Engineer: The target is a YfeK family protein from Pseudomonadota: MFNVIRISMMKRNALLFLLCTLFATPLLAKLNAHEEARIAAMLSALGEKKDLTFIRNGSSHNSEEAVSHLQLKLSKTRNRLDSAEQFIDNVASTSSVSGKPYLVRVDGKEETAQVFLHQLIAETDKTVKP

The starting binder is an antibody Fv: VH: QVQLVQSGAEVKKPGASVKVSCKASGYTYTFSRIHWVRQAPGQGLEWMGRINLLFGSVKYAPRLQDRVTMTRDTSTSTVYMELSSLRSEDTAVYYCAREEAFVLVPNSGLAYWGQGTTVTVSS VL: DVVMTQSPLSLPVTLGQPASISCKSSQSLPDFFGLSSGNWFQQRPGQSPRRLIYKISNLESGVPDRFSGSGSGTDFTLKISRVEAEDVGVYYCMQSKHGQPTFGQGTRLEIK

The predicted pose of the binder on its target:
Amino acid sequence: MFNVIRISMMKRNALLFLLCTLFATPLLAKLNAHEEARIAAMLSALGEKKDLTFIRNGSSHNSEEAVSHLQLKLSKTRNRLDSAEQFIDNVASTSSVSGKPYLVRVDGKEETAQVFLHQLIAETDKTVKP
Amino acid sequence: QVQLVQSGAEVKKPGASVKVSCKASGYTYTFSRIHWVRQAPGQGLEWMGRINLLFGSVKYAPRLQDRVTMTRDTSTSTVYMELSSLRSEDTAVYYCAREEAFVLVPNSGLAYWGQGTTVTVSS
Amino acid sequence: DVVMTQSPLSLPVTLGQPASISCKSSQSLPDFFGLSSGNWFQQRPGQSPRRLIYKISNLESGVPDRFSGSGSGTDFTLKISRVEAEDVGVYYCMQSKHGQPTFGQGTRLEIK
């Protein structure tokens, strides 16, 4: 005959497994259609910049190469992002290999990709409907 | 699904102009570049140029740049290709084609094609 | 301009047999980041072109798996493991490096 203590211990273990499954489930980050449109418009505008130099790990790239690189990084990270700002800040601003910031040079003026892309998305947001 | 619907067939005389439309249906933010490709009877595919639907910037094939103009109307998600000073050699089927959505597929391929518009140039 | 050269230009094939179409580009197709830009299109009689393969070897959704693409550098190939009657048409390779597409001459596939 099982005593009350042994039954209570089995029920607590089942409750602990249930709590673990509730807490162990990661939040699923996912870009919605609007955030994807914001990123797409920004990257489209970036690709139209003919006199832009994108600097990654000391190497210079034109605007088309920059777009291709950022699209590749997006394809590898999109399921972990909630917003276009997260993409800019966490993915498009620094090398995942070196940790160094990306730089952009336009008309002899150099700034971080983070600053440049936030300015660019603010402009392209005017063309993206909520 | 993304669809590209083109305007109907045209018959033109040499020296005239033709303007072909291509309406993109689906989500407007999924379109960034629409290309125009033509095919003369029994011939291969010839790239004419492309337009960015959002910003209106263009790039034309060098052989055609003096005769081709591409424009867009963002309110209707429609692009236009106008070819001037028509010659009999311009008799072709004219296709519009769209690149992939930027966020999912790096590099510009021509994933979606319109049904084609036949332009006949004859005296 | 990147010139795309296809061979053969005419390809008669017996039903159920394999077919292979080659394409050679005048420039290496991978970009600085190694992204390939080779594409294959099918145009059935009276129809618009349809993309079969993108980025050398990726099969477009809804395309039968008897179609495959391979290649590296300047050379890439479309293969059909077993030709079916619905495969009749003209096949084009295309490169889209830096957003300026150029096409091969086309290969007419016919059932003999």
């Amino acid at each position: 005959m099982f005593n009350v203590i042994r039954i209570s211990m089995m029920k607590r273990n089942a409750l602990l497994f249930l709590l673990c499954t509730l807490f162990a489930t990661p939040l699923l980050a996912k870009l919605n259609a609007h955030e994807e449109a914001r990123i797409a418009a920004m990257l489209s505008a970036l690709g139209e910049k003919k006199d832009l130099t994108f600097i990654r790990n000391g190497s210079s790239h034109n605007s088309e190469e920059a777009v291709s690189h950022l699209q590749l990084k997006l394809s590898k990270t999109r399921n972990r992002l909630d917003s276009a700002e997260q993409f800019i800040d966490n993915v498009a601003s620094t090398s995942s290999v070196s940790g160094k910031p990306y730089l952009v040079r336009v008309d002899g003026k150099e700034e971080t990709a983070q600053v440049f892309l936030h300015q660019l998305i603010a402009e392209t947001d005017k063309t993206v409907k909520p | 699904q993304v669809q590209l619907v083109q305007s109907g067939a045209e018959v033109k005389k040499p020296g005239a102009s033709v303007k072909v439309s291509c309406k993109a249906s689906g989500y407007t933010y999924t379109f960034s570049r629409i290309h125009w490709v033509r095919q003369a009877p029994g011939q291969g595919l010839e790239w004419m140029g492309r337009i960015n639907l959002l910003f209106g910037s263009v790039k034309y094939a060098p052989r055609l740049q003096d005769r081709v103009t591409m424009t867009r109307d963002t309110s209707t998600s429609t692009v236009y290709m106008e070819l001037s000073s028509l010659r009999s050699e311009d008799t072709a089927v004219y296709y519009c084609a769209r690149e992939e959505a930027f966020v999912l597929v790096p590099n510009s391929g021509l994933a979606y094609w319109g049904q084609g518009t036949t332009v006949t140039v004859s005296s | 301009d990147v010139v795309m050269t296809q061979s053969p230009l005419s390809l008669p094939v017996t039903l159920g047999q394999p077919a292979s179409i080659s394409c050679k580009s005048s420039q290496s197709l991978p970009d600085f980041f190694g992204l390939s830009s080779g594409n294959w299109f099918q145009q059935r009689p009276g129809q618009s072109p349809r993309r079969l393969i993108y980025k050398i070897s990726n099969l477009e959704s809804g395309v039968p798996d008897r179609f495959s693409g391979s290649g590296s550098g300047t050379d890439f190939t479309l293969k059909i493991s077993r030709v079916e009657a619905e495969d009749v048409g003209v096949y084009y390779c295309m490169q889209s490096k830096h957003g300026q597409p150029t096409f091969g001459q086309g290969t007419r596939l016919e059932i003999k």

How does it sit on the target?

Analyst: The structures and binding effects here, however plausible, are predictions rather than measurements. Numbering runs sequentially along each chain; binder residues carry VH or VL, and the rest are the target's.

The site is mostly helical. VH Arg33 forms salt bridges with Glu48 and Glu64, while VH Arg50, VH Asn52 and VH Ser57 also converge on Glu48. VH Leu54, VH Phe55 and VH Phe102 cover the small side chains of Ala41, Ser44 and Ala45. VL Phe32 and VL Phe33 lie against His61.

Engineer: The first round is VH V103N, in CDR-H3, where the valine rests against Glu36, Ala40 and Leu74. What does it do to affinity?

Analyst: It raises predicted affinity greatly, and this variant becomes the incumbent, the design that further substitutions build on. VH Asn103 keeps the Ala40 contact, hydrogen-bonds to Glu36 and makes a backbone hydrogen bond to Arg78. VH Phe31 also settles onto Ala37 and Ala41. A small amide probably suits these charged neighbours better than valine does.

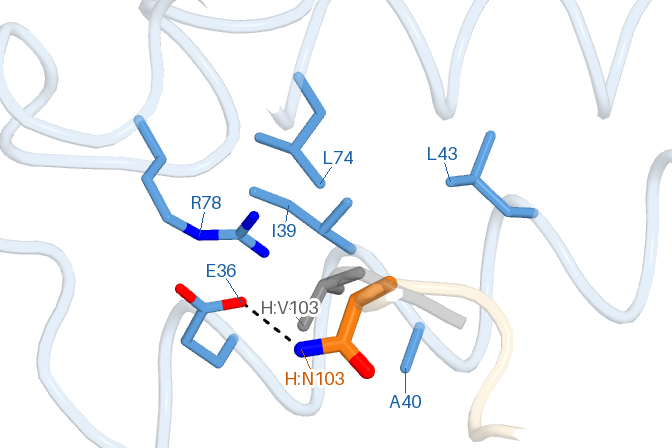
VH V103N, with the old side chain gray, the new one orange, and target residues including Glu36, Ala40, Leu74 and Arg78 blue. Here and below, any dashes link polar atoms that lie close in one sampled model; the discussion ignores those that don't recur across predictions.

Engineer: VH Ala101, in the same loop, only grazes Gln71. Evaluate the effect of VH A101Q on affinity.

Analyst: No discernible effect is predicted, so the incumbent stays. The glutamine also just brushes Gln71, and its extra length apparently finds nothing useful to hold.

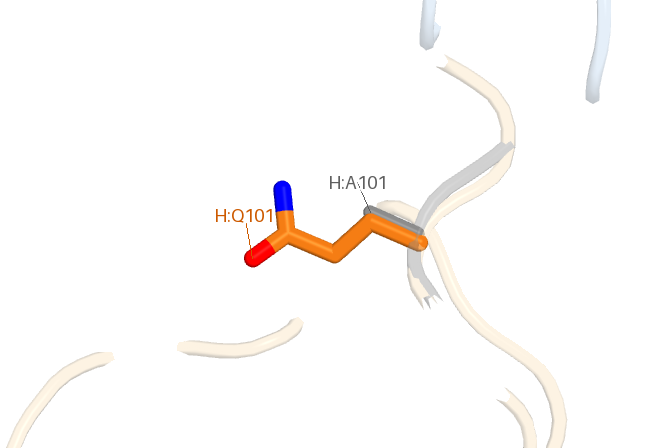
VH A101Q, with no target residue near enough to draw.

Engineer: Next come VH F31W, VH F102W and VL F33E together. VH Phe31 covers Ala37, Ala40 and Ala41. VH Phe102 sits among Ala40, Leu43, Ser44 and Val67, with a backbone hydrogen bond to Gln71. VL Phe33 touches Arg56, His61 and His69. Is this an improvement or a regression?

Analyst: A large regression in predicted binding. No reliable bound arrangement emerges, so there are no contacts to explain it. The tryptophans may be too bulky, but no single substitution can be blamed.

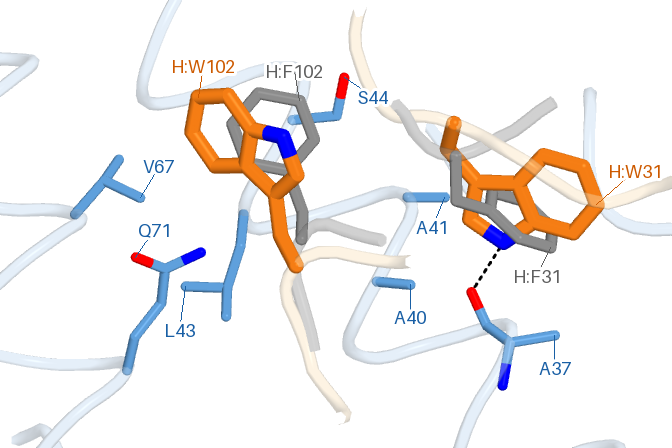
VH F102W and VH F31W, with target Ala37, Ala40, Ala41, Leu43, Ser44, Val67 and Gln71.

Engineer: Take VH R50Y, VH N103L and VL K97R. VH Arg50, in CDR-H2, pairs with Glu48, VH Asn103 bonds to Glu36 and Arg78, and VL Lys97, in CDR-L3, has no lasting contact. Is this set likely to strengthen binding?

Analyst: No, it is predicted to weaken it greatly. All three new side chains merely skim the target, VH Phe102 comes away from Ser44 and Val67, and VL Leu35 leaves Ser68. Removing a salt bridge and hydrogen bonds together is a plausible cause, though their effects cannot be separated.

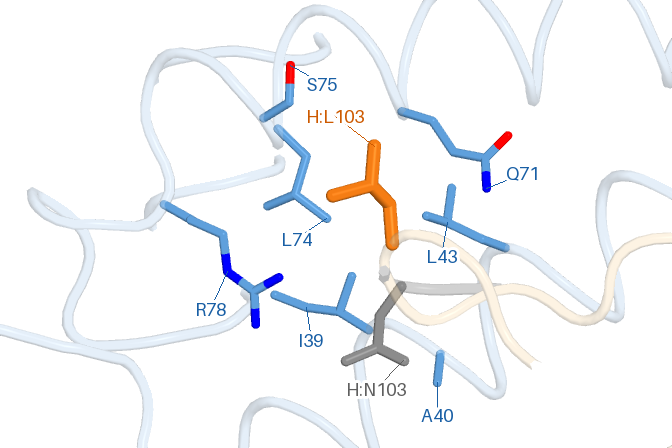
VH N103L, with target residues including Gln71, Leu74, Ser75 and Arg78.

Engineer: VL Leu35, in CDR-L1, leans on Ser68. Is VL L35T predicted to improve on the incumbent?

Analyst: No, the two are roughly equal in predicted binding, and the leucine stays. The shorter threonine makes no persistent contact, which suggests that touching Ser68 from here contributes little.

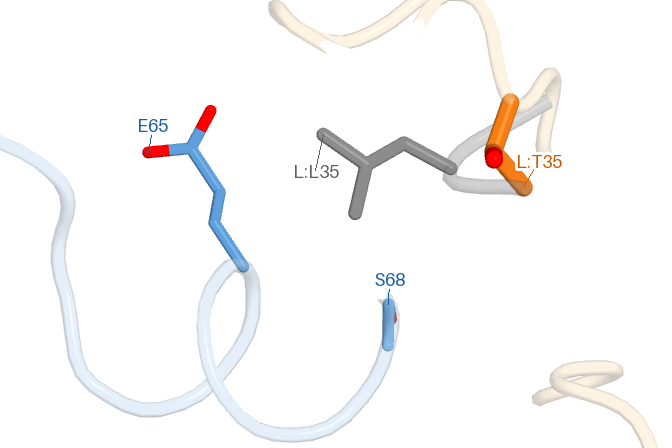
VL L35T, with target Glu65 and Ser68.

Engineer: This round combines VH F55L, VH F102V and VH N103P. VH Phe55 lies over Ser44, Ala45 and Thr124, while the two CDR-H3 residues hold the surface around Ala40 and bond to Gln71, Glu36 and Arg78. What does the combination do to affinity?

Analyst: It lowers computed affinity sharply. VH Leu55 keeps Ser44 and Ala45 but misses Thr124, and neither new CDR-H3 residue stays in contact. VH Phe31 and VH Asn52 also lose some packing. Proline restricts the backbone and lacks an amide hydrogen, so it may distort the loop, but it is not tested alone.

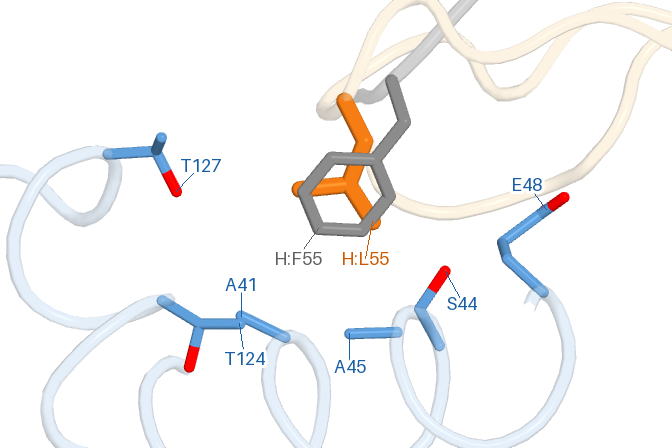
VH F55L, with target residues including Ser44, Ala45 and Thr124.

Engineer: VH Asn52, in CDR-H2, hydrogen-bonds to Ser44 and Glu48. Evaluate the effect of VH N52K.

Analyst: Predicted affinity decreases greatly, and the binder can no longer be placed with confidence. Although lysine's charge complements Glu48, its long side chain probably cannot reproduce the close hydrogen bonds of a compact amide.

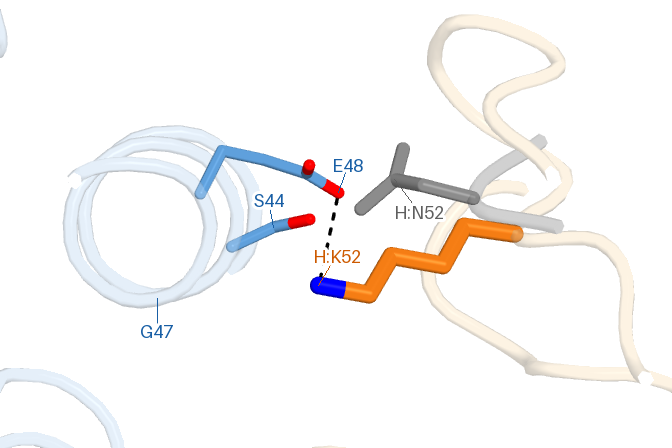
VH N52K, with target Ser44, Gly47 and Glu48.

Engineer: Nearby, VH Leu54 rests on Ala41. Is VH L54Y an improvement or a regression?

Analyst: A large regression in modelled binding. The tyrosine lies against Thr127 instead of Ala41. The ring may be too large for the space that leucine fills.

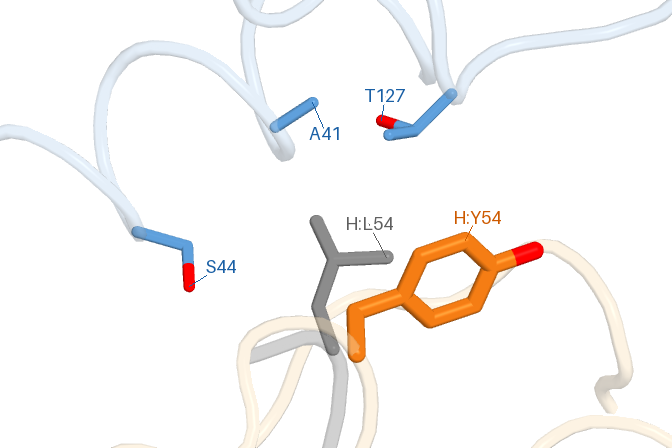
VH L54Y, with target Ala41, Ser44 and Thr127.

Engineer: Consider VH S57A, VH E99Q and VL F33L. VH Ser57 hydrogen-bonds to Glu48, VH Glu99 in CDR-H3 has no stable contact, and VL Phe33 touches Arg56, His61 and His69. Are these likely to strengthen binding?

Analyst: Yes, predicted binding improves, and all three enter the new incumbent. VH Ala57 packs against Glu48 without the hydrogen bond. VL Leu33 meets His69 and Leu72, while VL Phe32 takes over Arg56 and VL Leu35 leaves Ser68. VH Arg50 gains a salt bridge to Glu64. VH Gln99 still has no stable contact, though removing a negative charge might help against this acidic site. The credit belongs to the set.

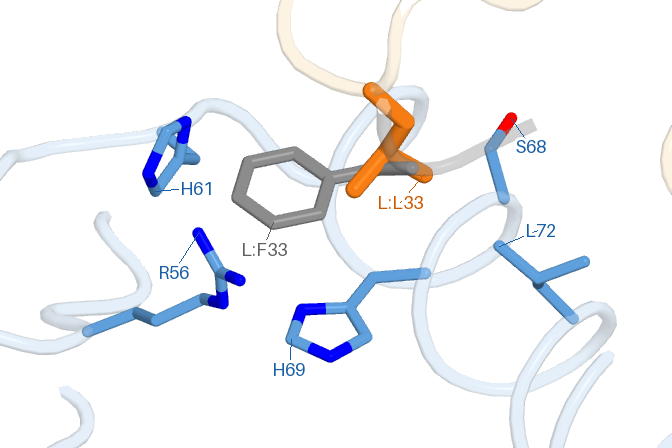
VL F33L, with target Arg56, His61, Ser68, His69 and Leu72.

Engineer: Now VH F102V alone, replacing the ring that touches Ala40, Leu43, Ser44 and Val67. Is it predicted to improve on the incumbent?

Analyst: No, it is a predicted step backward. Valine touches Leu43, Val67 and Gln71 and keeps the backbone hydrogen bond, but gives up Ala40 and Ser44. VH Pro106 loses Leu72, although VH Asn107 gains a hydrogen bond to Ser68. The smaller side chain seems to leave this largely nonpolar patch underfilled.

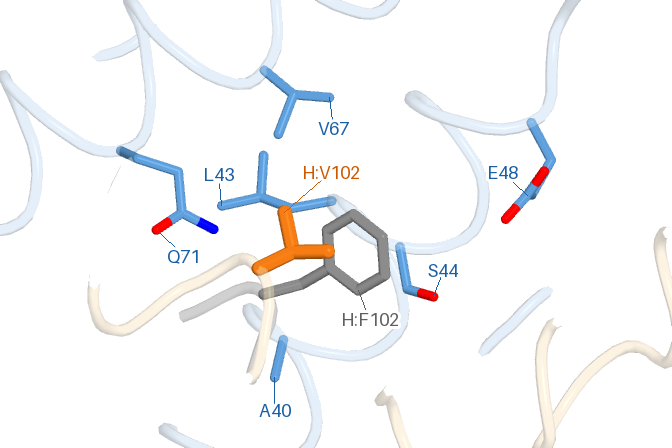
VH F102V, with target residues including Ala40, Leu43, Ser44, Val67 and Gln71.

Engineer: VL Gly99, in CDR-L3, scarcely reaches Glu64. What does VL G99K do to affinity?

Analyst: Nothing meaningful; predicted affinity holds steady and the incumbent stands. The lysine finds no lasting partner, and VL Phe32 slips off Arg56. Simply placing a positive charge near Glu64 appears insufficient for a salt bridge.

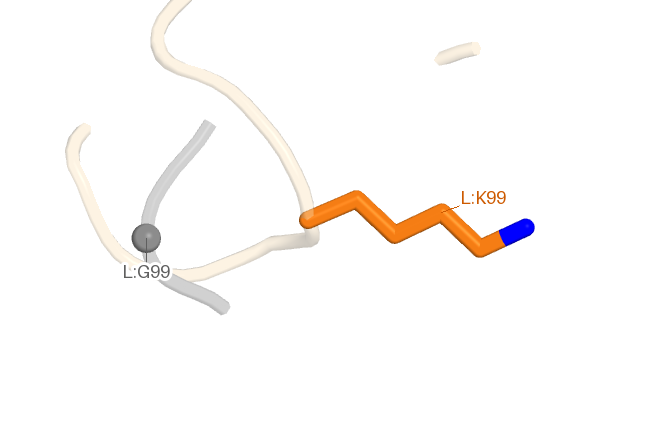
VL G99K, with the old binder overlaid on the new pose and no target residue near enough to draw.

Engineer: VH Arg33, in CDR-H1, pairs with Glu48 and Glu64 and hydrogen-bonds to the Gly47 backbone. VH Ala101 grazes Gln71, and VH Phe102 fills the patch around Leu43. Evaluate VH R33F, VH A101Q and VH F102V together.

Analyst: Computed affinity decreases steeply. VH Phe33 only brushes Glu48, and neither new CDR-H3 residue holds the target. VH Asn103 loses Glu36 and Ala40, VH Leu104 moves onto Glu36, and VH Lys59 replaces VH Arg50 at Glu64. The drop exceeds that for VH F102V alone, which suggests the arginine matters without isolating its role.

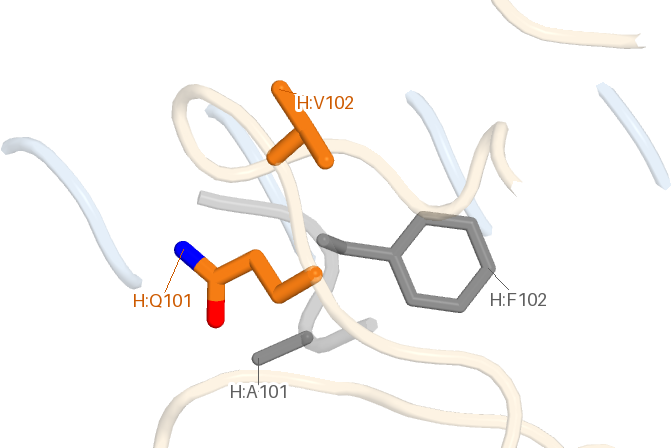
VH F102V and VH A101Q, with the old binder overlaid on the new pose and no target residue near enough to draw.

Engineer: Take VH F31W, VH F102I and VL F32Y. VH Phe31 covers Ala37, Ala40 and Ala41, VH Phe102 occupies its usual patch, and VL Phe32 touches Arg56, His61, Glu65 and His69. Improvement or regression?

Analyst: A large predicted regression. VH Ile102 preserves the phenylalanine's contacts. VH Trp31 loses Ala41 but adds a backbone hydrogen bond to Ser44, and VL Tyr32 loses Arg56 and His69 while bonding to the Glu65 backbone. VH Asn107 bonds to Ser68, but VH Leu54 leaves Ala41 and VH Pro106 leaves Leu72. The new hydrogen bonds apparently fail to repay the lost packing, whichever substitution is responsible.

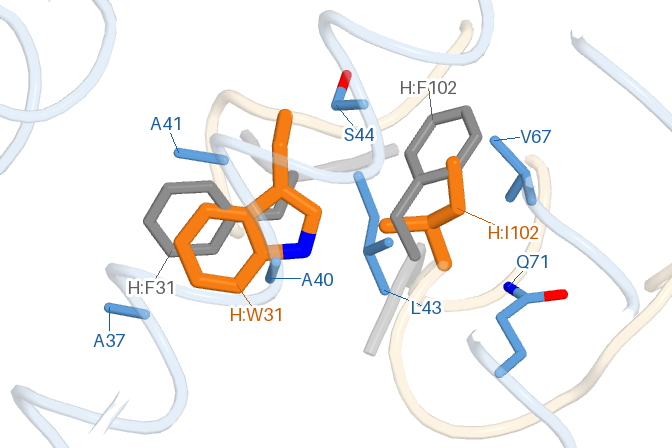
VH F102I and VH F31W, with target residues including Ala37, Ala40, Ala41, Leu43 and Ser44.

Engineer: Consider VH R33Y, VH F102V and VH P106G. They replace the arginine bridging Glu48 and Glu64, the ring by Leu43 and Val67, and a CDR-H3 proline lying on Ser68, Gln71 and Leu72. Is stronger binding likely?

Analyst: No, binding is expected to be far weaker. No dependable pose emerges, so the cause is uncertain. Lost charge pairing, reduced packing and a more flexible loop could each contribute.

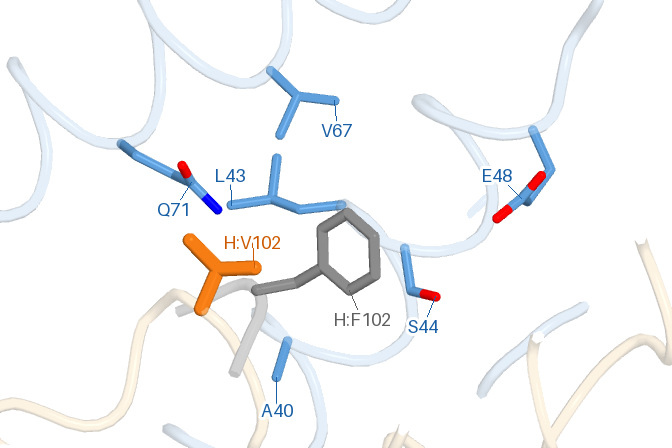
VH F102V, with target Ala40, Leu43, Ser44, Glu48, Val67 and Gln71.

Engineer: Which design is best overall?

Analyst: The incumbent from round nine, carrying VH S57A, VH E99Q, VH V103N and VL F33L. It is predicted to bind far better than the start, with a confidently modelled interface. Its sequence is: VH: QVQLVQSGAEVKKPGASVKVSCKASGYTYTFSRIHWVRQAPGQGLEWMGRINLLFGAVKYAPRLQDRVTMTRDTSTSTVYMELSSLRSEDTAVYYCARQEAFNLVPNSGLAYWGQGTTVTVSS VL: DVVMTQSPLSLPVTLGQPASISCKSSQSLPDFLGLSSGNWFQQRPGQSPRRLIYKISNLESGVPDRFSGSGSGTDFTLKISRVEAEDVGVYYCMQSKHGQPTFGQGTRLEIK

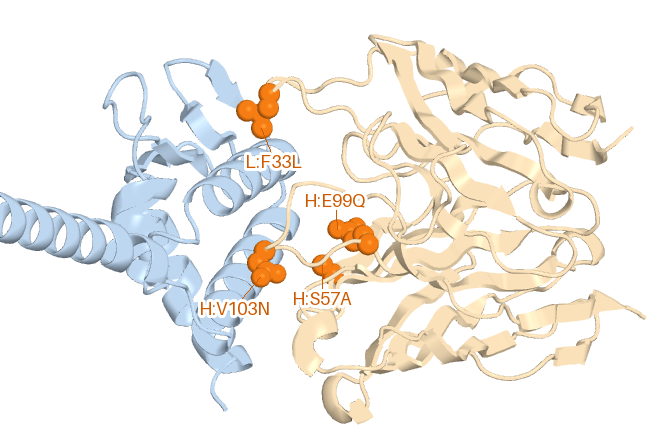
The whole final complex, with the target pale blue, the binder pale orange and the side chains that differ from the start as orange spheres.

Engineer: What does this target want from a binder?

Analyst: The predictions favor polar partners for its glutamates: compact amides at VH Asn103 for Glu36 and VH Asn52 for Glu48, plus positive charge from VH Arg33 and VH Arg50 around Glu48 and Glu64. They also favor closely fitted nonpolar side chains, with VH Phe102 spanning Ala40, Leu43, Ser44 and Val67, and VH Phe31, VH Leu54 and VH Phe55 covering the alanine-rich helix. VL Phe32 and VL Leu33 cover the surface around His69.

Single substitutions support the choices at VH positions 52, 54, 102 and 103; the rest depend on contacts and combined changes. The predictions argue against lysine at VH 52, tyrosine at VH 54 and valine at VH 102, and more tentatively against replacing either arginine or enlarging VH Phe31. Longer polar side chains at the fringe, at VH 101 or VL 99, bring no predicted gain.